The target is a bacterial DNA-binding protein.

Target sequence: MNKSELISEMAKNMNSKKEAEAALDSLLATVTQGLKKGDKITLTGFGTFKVSKRKARTGRNPRTGEAIKIKARKVPQFTAGKALKASVV

Starting minibinder: MSKRLAYFMIALALRVYLAFAENDLERYEAAAQVARTILEEDKANRVIDWVMSQPPGKPITTDDIERVLNQ

Modelled complex:
């Protein structure tokens, strides 16, 4: 059973918000730790979590419109899989 | 993939990306990057707006995503 199959089974078998939240927290922690180590995590059918380097730039605060300087740093980048996209049309 | 699983996966992706955000602009960019890569424009905008209306640090759940997308 691959990661996608495990996640699918978890979602089908969750009968409470507490169980779903615990599963989400565990997966979040696992993905985050992998990304901190520079790993790319691919969940076939769902998508890919990876880290990209963002260059320094000037952006706008979406709440106030004020210009802000954004420092260069690593950020996570998500690429969605076809099955995920199709499920939410 | 079932809609419930898809909602779960959207909530997961948002929580992963929002965990790295250090300010409101980064929260917006993270929410937009996730929502726009998965959802059509009108649905993506609903999710982005909802995320920005929430207190930072509040967990995003599958039920939240289902509620927002079925409004």
């Amino acid at each position: 059973m691959n990661k996608s199959e495990l996640i699918s089974e978890m979602a089908k078998n969750m009968n409470s918000k507490k169980e779903a939240e615990a599963a989400l927290d565990s997966l979040l922690a696992t993905v985050t730790q992998g990304l901190k180590k520079g790993d790319k995590i691919t969940l076939t059918g769902f998508g890919t979590f990876k880290v990209s380097k963002r260059k320094a730039r000037t952006g706008r605060n979406p709440r106030t419109g004020e210009a802000i300087k954004i420092k260069a740093r690593k950020v996570p980048q998500f690429t969605a899989g076809k099955a995920l996209k199709a499920s939410v049309v | 993939m079932s809609k419930r699983l898809a909602y779960f996966m959207i909530a997961l992706a948002l929580r992963v990306y929002l965990a790295f955000a250090e300010n409101d602009l980064e929260r917006y960019e993270a929410a937009a990057q996730v929502a726009r890569t998965i959802l059509e424009e009108d649905k993506a905008n609903r999710v982005i707006d909802w995320v920005m209306s929430q207190p930072p640090g509040k967990p995003i759940t599958t039920d939240d995503i289902e509620r927002v997308l079925n409004q």

All structures and effects on binding described here come from computation, not experiment.

What happens when the binder takes Met1 to Gly and Ala21 to Ser? The pair ranks worse than the starting design, which remains the reference, the design to beat. Met1 lies against the target's Phe46, Ala83, Leu84 and Ser87, with a backbone hydrogen bond to Ser87, while binder Ala21 only grazes target Arg73. The variant cannot be placed reliably on the target. Losing methionine's greasy side chain is a plausible cause, though the two substitutions are not tested separately.

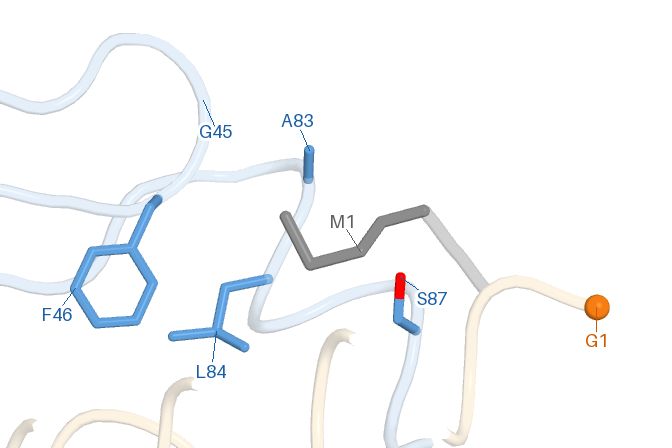
Met1 to Gly, overlaid on the reference pose near target Phe46, Ala83, Leu84 and Ser87, with the old side chain gray, the new residue orange and target residues blue. The close-ups each come from a single predicted structure, whose polar contacts are dashed; only those that persist from model to model count as bonds in the text.

How does Met9 to Ile fare in the binder's first helix? Predicted affinity falls. Met9 reaches the target's Phe46 and Leu84, and with isoleucine there is no dependable binding pose. Both residues are hydrophobic, so shape probably matters: isoleucine is shorter and branches next to the backbone, and may not follow the path of a flexible methionine.

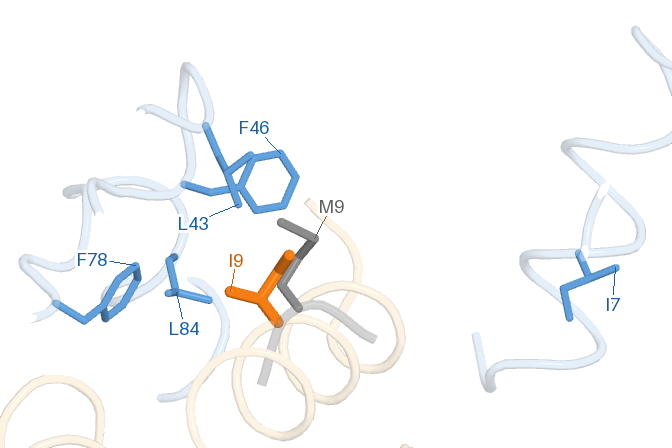
Met9 to Ile, with target Ile7, Leu43, Phe46, Phe78 and Leu84.

What about Arg15 to Met together with Thr37 to His? This combination is computed to be unfavorable. In the reference, Arg15 forms salt bridges with the target's Glu21 and Asp25 and rests against its Leu24 and Leu28. Thr37, in the binder's second helix, touches target Phe78. The variant's placement is uncertain. Methionine cannot supply arginine's charge, but the bulkier histidine could also be responsible.

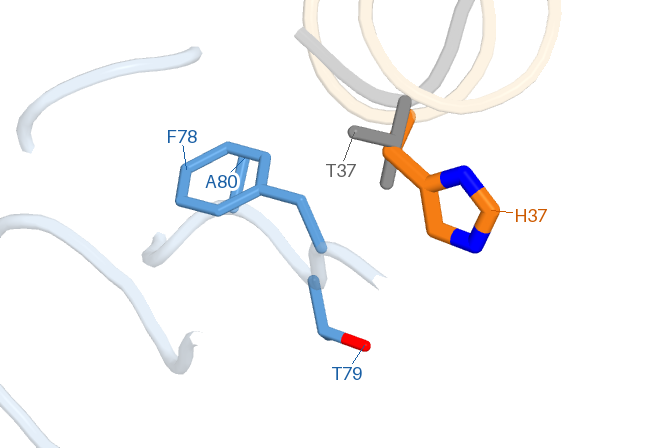
Thr37 to His, beside target Phe78, Thr79 and Ala80.

Does pairing Met9 to Ile with Arg15 to Gln help or hurt? It comes out behind in the prediction, again without a trustworthy pose. Ile9 is already unfavorable alone, so this round says little about glutamine, although a neutral amide cannot keep the salt bridges to the target's Glu21 and Asp25.

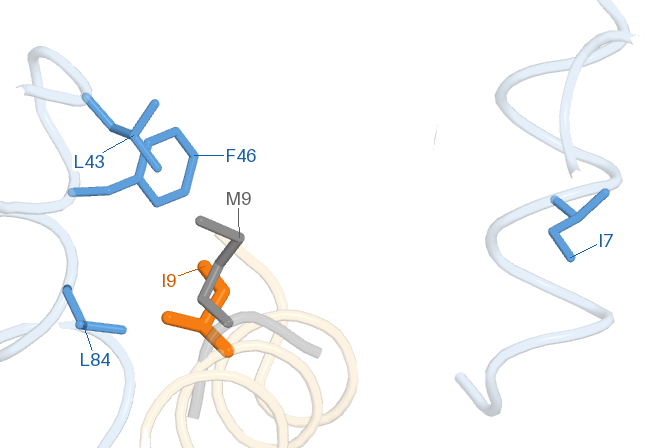
Met9 to Ile, among target Ile7, Leu43, Phe46 and Leu84.

What do Gln33 to Asn and Thr37 to Ile do in the second helix? The design ranks better and becomes the reference. Gln33 and Thr37 both touch target Phe78, and Gln33 hydrogen-bonds to its backbone. After the change, the shorter Asn33 has no lasting contact and Ile37 sits against target Ala80. Binder Tyr17 also loses its hydrogen bond to the backbone of target Gln77, and binder Leu25 leaves target Pro62 and Ile68. Reaching Ala80 may help, but with so much lost, the contacts do not readily explain the gain.

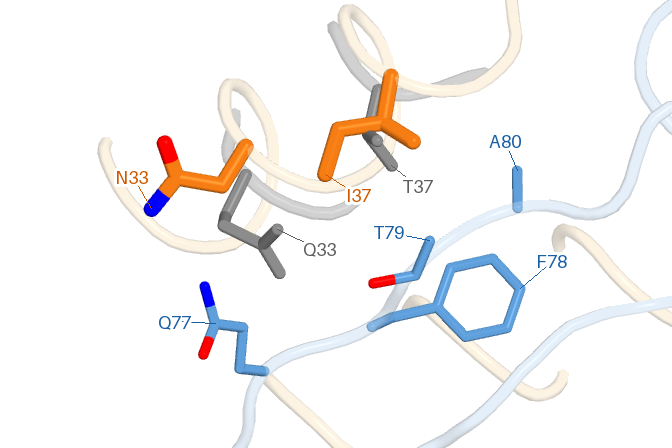
Thr37 to Ile and Gln33 to Asn, along target Gln77 through Ala80.

How does the design respond to Phe8 to Asp and Glu22 to Arg? Predicted affinity falls sharply, and no convincing pose emerges. Phe8 nestles among the target's Met10, Ala23, Leu24 and Leu27, while binder Glu22 forms a salt bridge with target Arg73. Either substitution could do the damage, since one would put a charge into a hydrophobic patch and the other would bring like charges together.

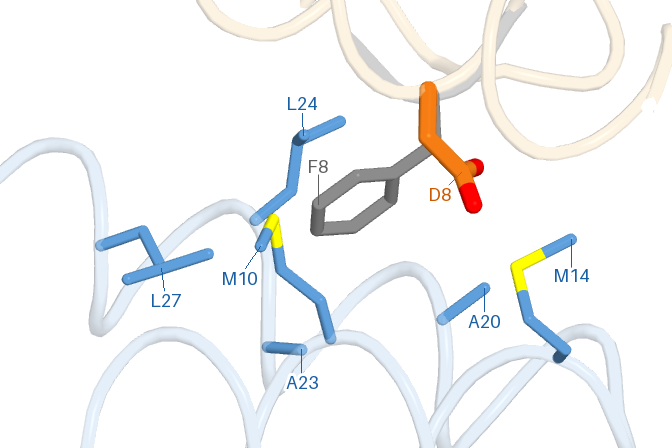
Phe8 to Asp, overlaid on the reference pose with target Met10, Ala23, Leu24 and Leu27.

What is the effect of Met1 to Tyr on its own? The predicted effect is strongly negative. Methionine lies against the target's Phe46, Ala83 and Leu84, whereas the tyrosine variant has no well-defined position. Taken with the earlier glycine round, this suggests that the site favors a slim, flexible hydrophobic chain, which neither a rigid ring nor a bare backbone provides.

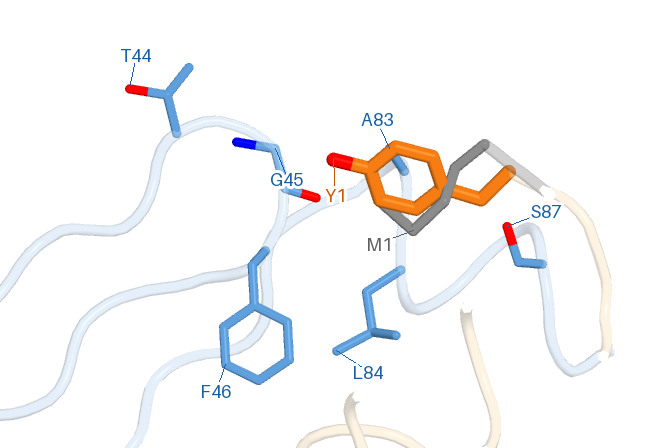
Met1 to Tyr, near target Phe46, Ala83, Leu84 and Ser87.

Where do Leu5 to Ile and Val34 to Thr leave the design? It ranks far worse, with its binding mode unresolved. In the reference, Leu5 touches target Phe46 and Val34 has no consistent partner on the target. Both substitutions look mild, but isoleucine moves the branch point toward the helix backbone and threonine swaps a methyl for a hydroxyl. The contacts alone do not account for so large a drop.

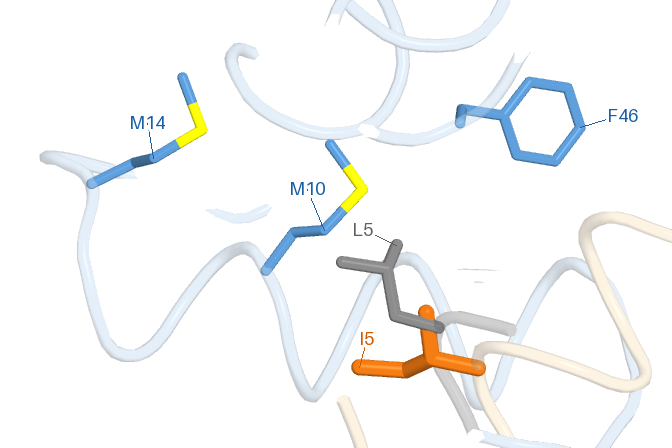
Leu5 to Ile, with target Met10, Met14 and Phe46.

What comes of Phe20 to Tyr with Asn23 to Asp? The pair is computed to be highly unfavorable, and the modelled complex is unreliable. Phe20 fits among the target's Thr32, Leu35, Lys36 and Pro76 and makes a backbone hydrogen bond to its Arg73. Asn23, in the following binder loop, touches target Ile68. The added hydroxyl may lack room, or the new charge may sit poorly beside a hydrophobic residue.

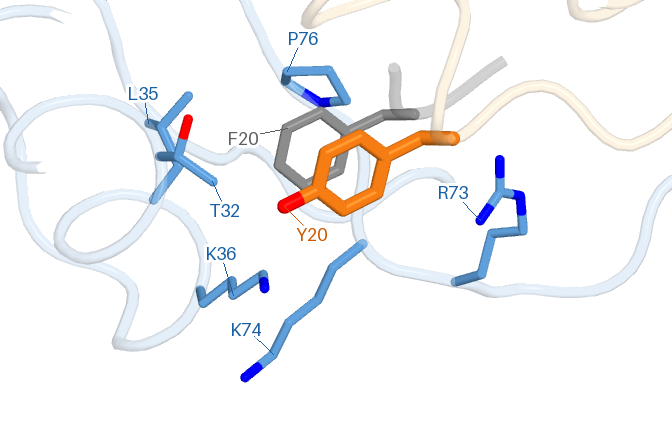
Phe20 to Tyr, among target Thr32, Leu35, Lys36, Arg73 and Pro76.

Does Thr62 to Ile, in the binder's fourth helix, make a difference? Predicted affinity rises, and the substitution is carried forward. Threonine only brushes target Leu24, but isoleucine settles against the target's Ala20 and Glu21, with a backbone hydrogen bond to Glu21. Binder Leu5 also gains contact with target Met10. The larger nonpolar side chain appears to turn a marginal contact into useful packing against the target's helix.

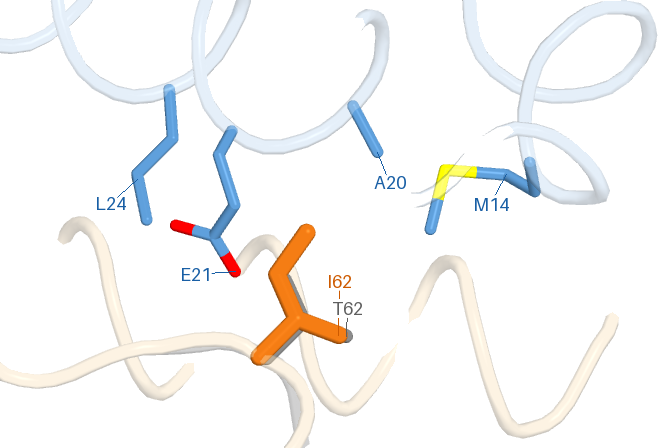
Thr62 to Ile, beside target Met14, Ala20, Glu21 and Leu24.

And Arg4 to Tyr, near the start of the first helix? It ranks about the same, so the reference keeps arginine. Arg4 touches target Met14 and hydrogen-bonds to its backbone, while Tyr4 keeps the contact without the bond. That bond may be worth little, or the ring's packing may make up for it.

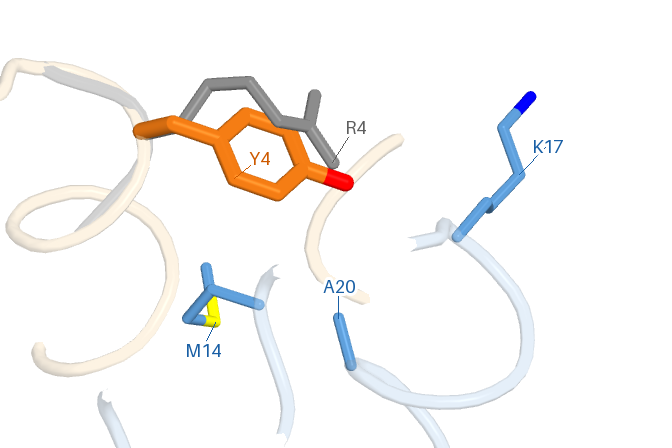
Arg4 to Tyr, with target Met14, Lys17 and Ala20.

What if Arg4 to Tyr comes with Ile37 to Asn? This pair comes out ahead in the prediction, and both substitutions enter the reference. Tyr4 now rests on the target's Lys17 and Ala20 in place of arginine's contacts with Met14. Where Ile37 simply touches target Ala80, Asn37 hydrogen-bonds to its backbone. The gain comes even though binder Leu5 and Phe8 lose target Met10, binder Ala11 loses target Leu24, and binder Asp63 approaches the similarly charged Glu21 of the target.

Because Tyr4 alone is neutral, Asn37 is the likelier source, possibly in cooperation with it. A small amide is well suited to pairing with exposed backbone.

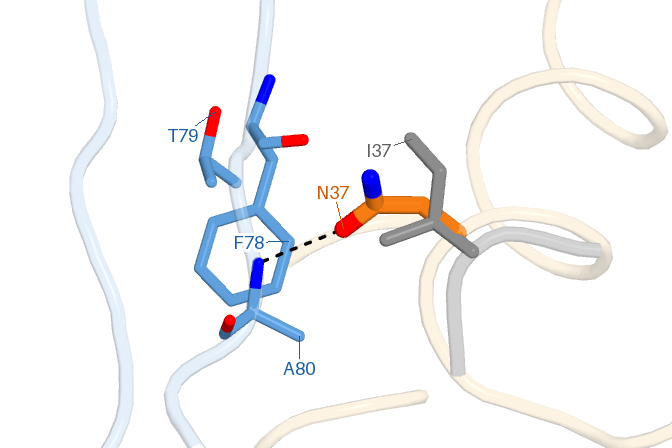
Ile37 to Asn, next to target Phe78, Thr79 and Ala80.

How do Leu5 to Pro and Leu12 to Lys play out? The variant ranks far worse and yields no credible pose. Leu5 contacts the target's Ala11 and Phe46, and Leu12 sits among the target's Leu24, Leu27, Leu28 and Phe49. Proline can distort a helix, and lysine would carry a charge into thoroughly nonpolar surroundings, so either could explain the result.

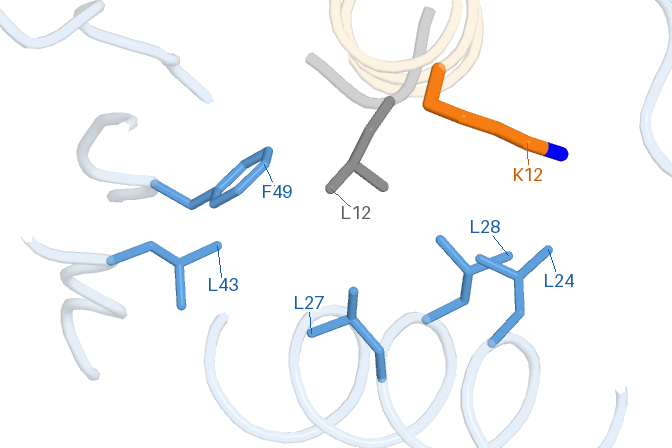
Leu12 to Lys, among target Leu24, Leu27, Leu28, Leu43 and Phe49.

What follows from Lys3 to Leu and Phe20 to Leu? Predicted affinity falls steeply, although this variant does retain a defined pose. Binder position 3 only skims the target before and after. Leu20 keeps phenylalanine's contacts with target Lys36 and Pro76 and the backbone bond to Arg73, but no longer reaches target Thr32.

Other contacts shift in both directions: binder Asn37 loses its bond to target Ala80 and binder Val16 leaves target Pro76, for example, while binder Asn33 gains a bond to the backbone of target Phe78. Leucine may underfill the space that the ring occupies, though its effect is not isolated here.

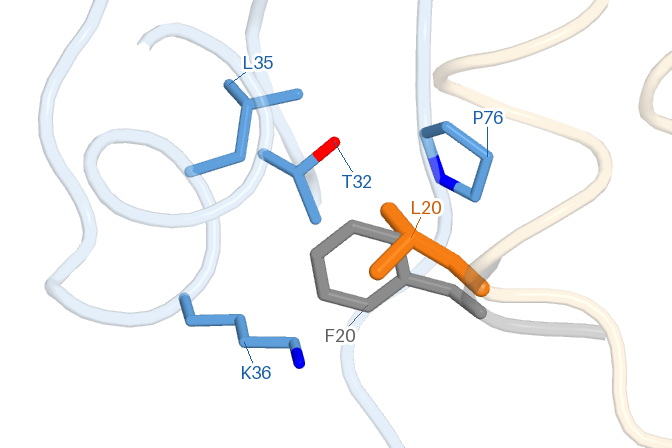
Phe20 to Leu, with target Thr32, Leu35, Lys36 and Pro76.

What does the target make of Phe8 to Trp and Leu12 to Tyr? The predicted effect is large and negative, and the binder's placement becomes doubtful. Both original residues lie against the target's Leu24 and Leu27, with Phe8 also reaching its Met14 and Ala23, and Leu12 its Leu28 and Phe49. Enlarging two side chains one helical turn apart probably crowds this surface, and tyrosine adds a hydroxyl that may be costly to bury.

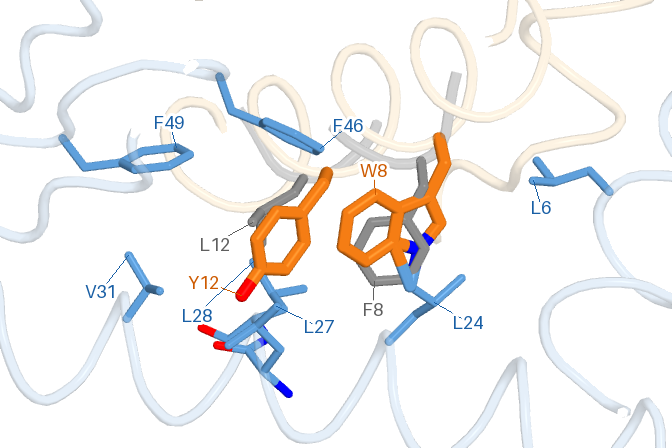
Phe8 to Trp and Leu12 to Tyr, facing target Leu24, Leu27, Leu28, Phe46 and Phe49.

How do Tyr17 to Glu and Ile38 to Thr compare with the reference? They are computed to be favorable, and both are kept. Glu17 gives up tyrosine's packing against target Phe78 but preserves the hydrogen bond to its backbone and the contacts with target Pro76 and Gln77. Thr38 stays on target Leu84 and trades Phe78 for Ala80.

Elsewhere, binder Asn33 bonds to the backbone of target Phe78, binder Phe8 regains target Met10, and binder Arg15 recovers its salt bridge with target Glu21. Binder Asp63 no longer sits close to that glutamate, while binder Tyr4 loses target Lys17. Smaller polar residues may let the whole interface settle more comfortably, but neither substitution can be credited alone.

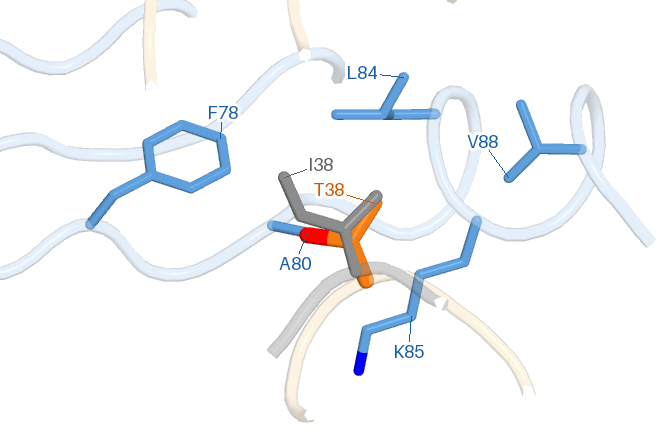
Ile38 to Thr, near target Phe78, Ala80, Leu84 and Val88.

What does Leu5 to Arg do? It comes out far behind in the prediction, with no reliable arrangement of the two chains. Leu5 lies against the target's Met10 and Phe46, where a long, charged side chain is probably hard to accommodate. The earlier isoleucine and proline variants, each with a second substitution, are consistent with a preference for leucine's shape as well as its hydrophobicity.

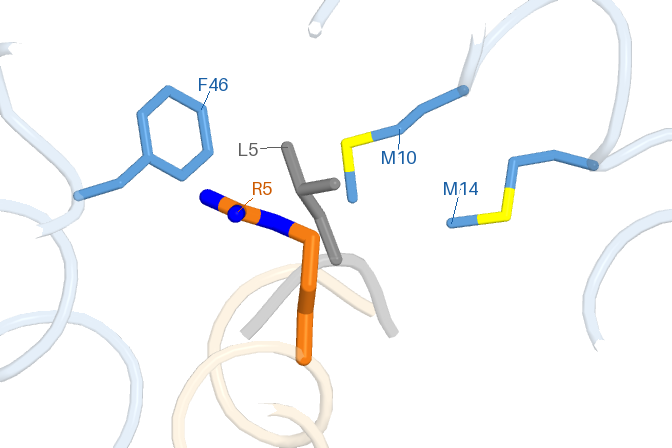
Leu5 to Arg, overlaid on the reference pose with target Met10, Met14 and Phe46.

Does Glu40 to Pro, in the loop after the binder's second helix, change the ranking? Predicted affinity is essentially unchanged, and the substitution is not adopted. Glu40 hardly reaches target Val89, whereas proline rests against it, and binder Glu29 gains a salt bridge with target Arg54. Extra contacts in a model evidently need not produce a better rank.

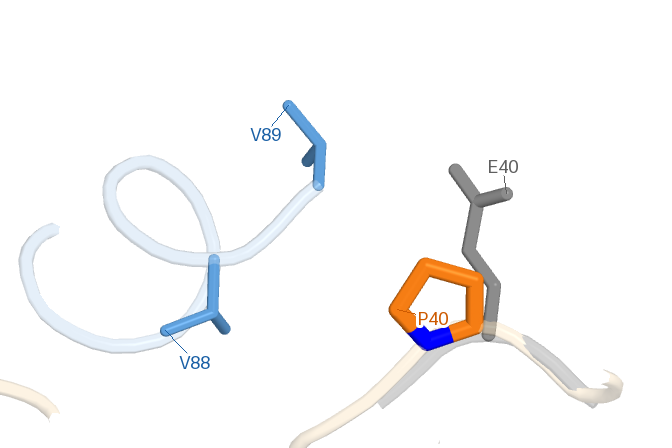
Glu40 to Pro, beside target Val88 and Val89.

The best design overall is therefore the reference established by Tyr17 to Glu and Ile38 to Thr. It also carries Arg4 to Tyr, Gln33 to Asn, Thr37 to Asn (by way of Ile) and Thr62 to Ile. It ranks far better than the start, and its interface is predicted with confidence.

Final sequence: MSKYLAYFMIALALRVELAFAENDLERYEAAANVARNTLEEDKANRVIDWVMSQPPGKPITIDDIERVLNQ

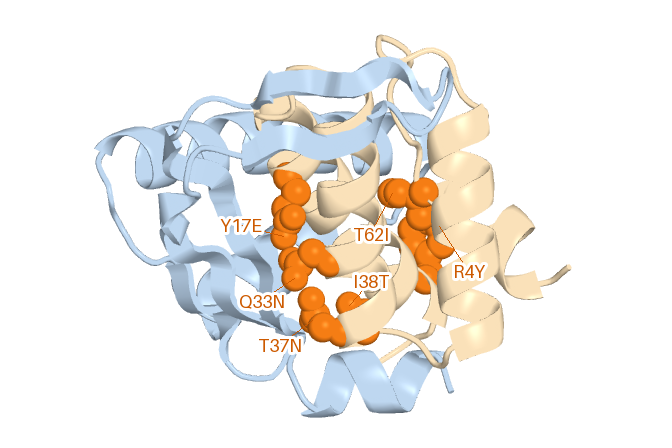
The whole final complex, with the target pale blue, the binder pale orange and the side chains that differ from the start as orange spheres.

For this target, the predictions favor a binder whose first helix presents a closely fitted hydrophobic face. Met1, just ahead of that helix, joins Leu5 and Met9 around target Phe46. Binder Phe8, Leu12 and Val16 cover the patch formed by the target's Leu24, Leu27, Leu28 and Phe49, and binder Phe20 spans target Thr32 and Pro76. Flexible methionines are preferred at positions 1 and 9 and leucine at 5, while the evidence for keeping Phe8, Leu12 and Phe20 comes from paired substitutions. A nonpolar Ile62 extends the packing onto the target's Ala20 and Glu21.

Around that face, the favored chemistry is polar. The binder's Glu17, Asn33 and Asn37 hydrogen-bond to the target backbone at Phe78 and Ala80, with a small Thr38 alongside. The best design also keeps complementary charges: binder Arg15 against target Glu21 and Asp25, and binder Glu22, Asp24, Glu26 and Glu29 against the target's Arg57, Arg63 and Arg73. The predictions argue against putting charges, proline or larger rings on the hydrophobic face and, less directly, against breaking the salt bridges at binder positions 15 and 22. Even one hydrophobic residue exchanged for another on that face can lower predicted affinity.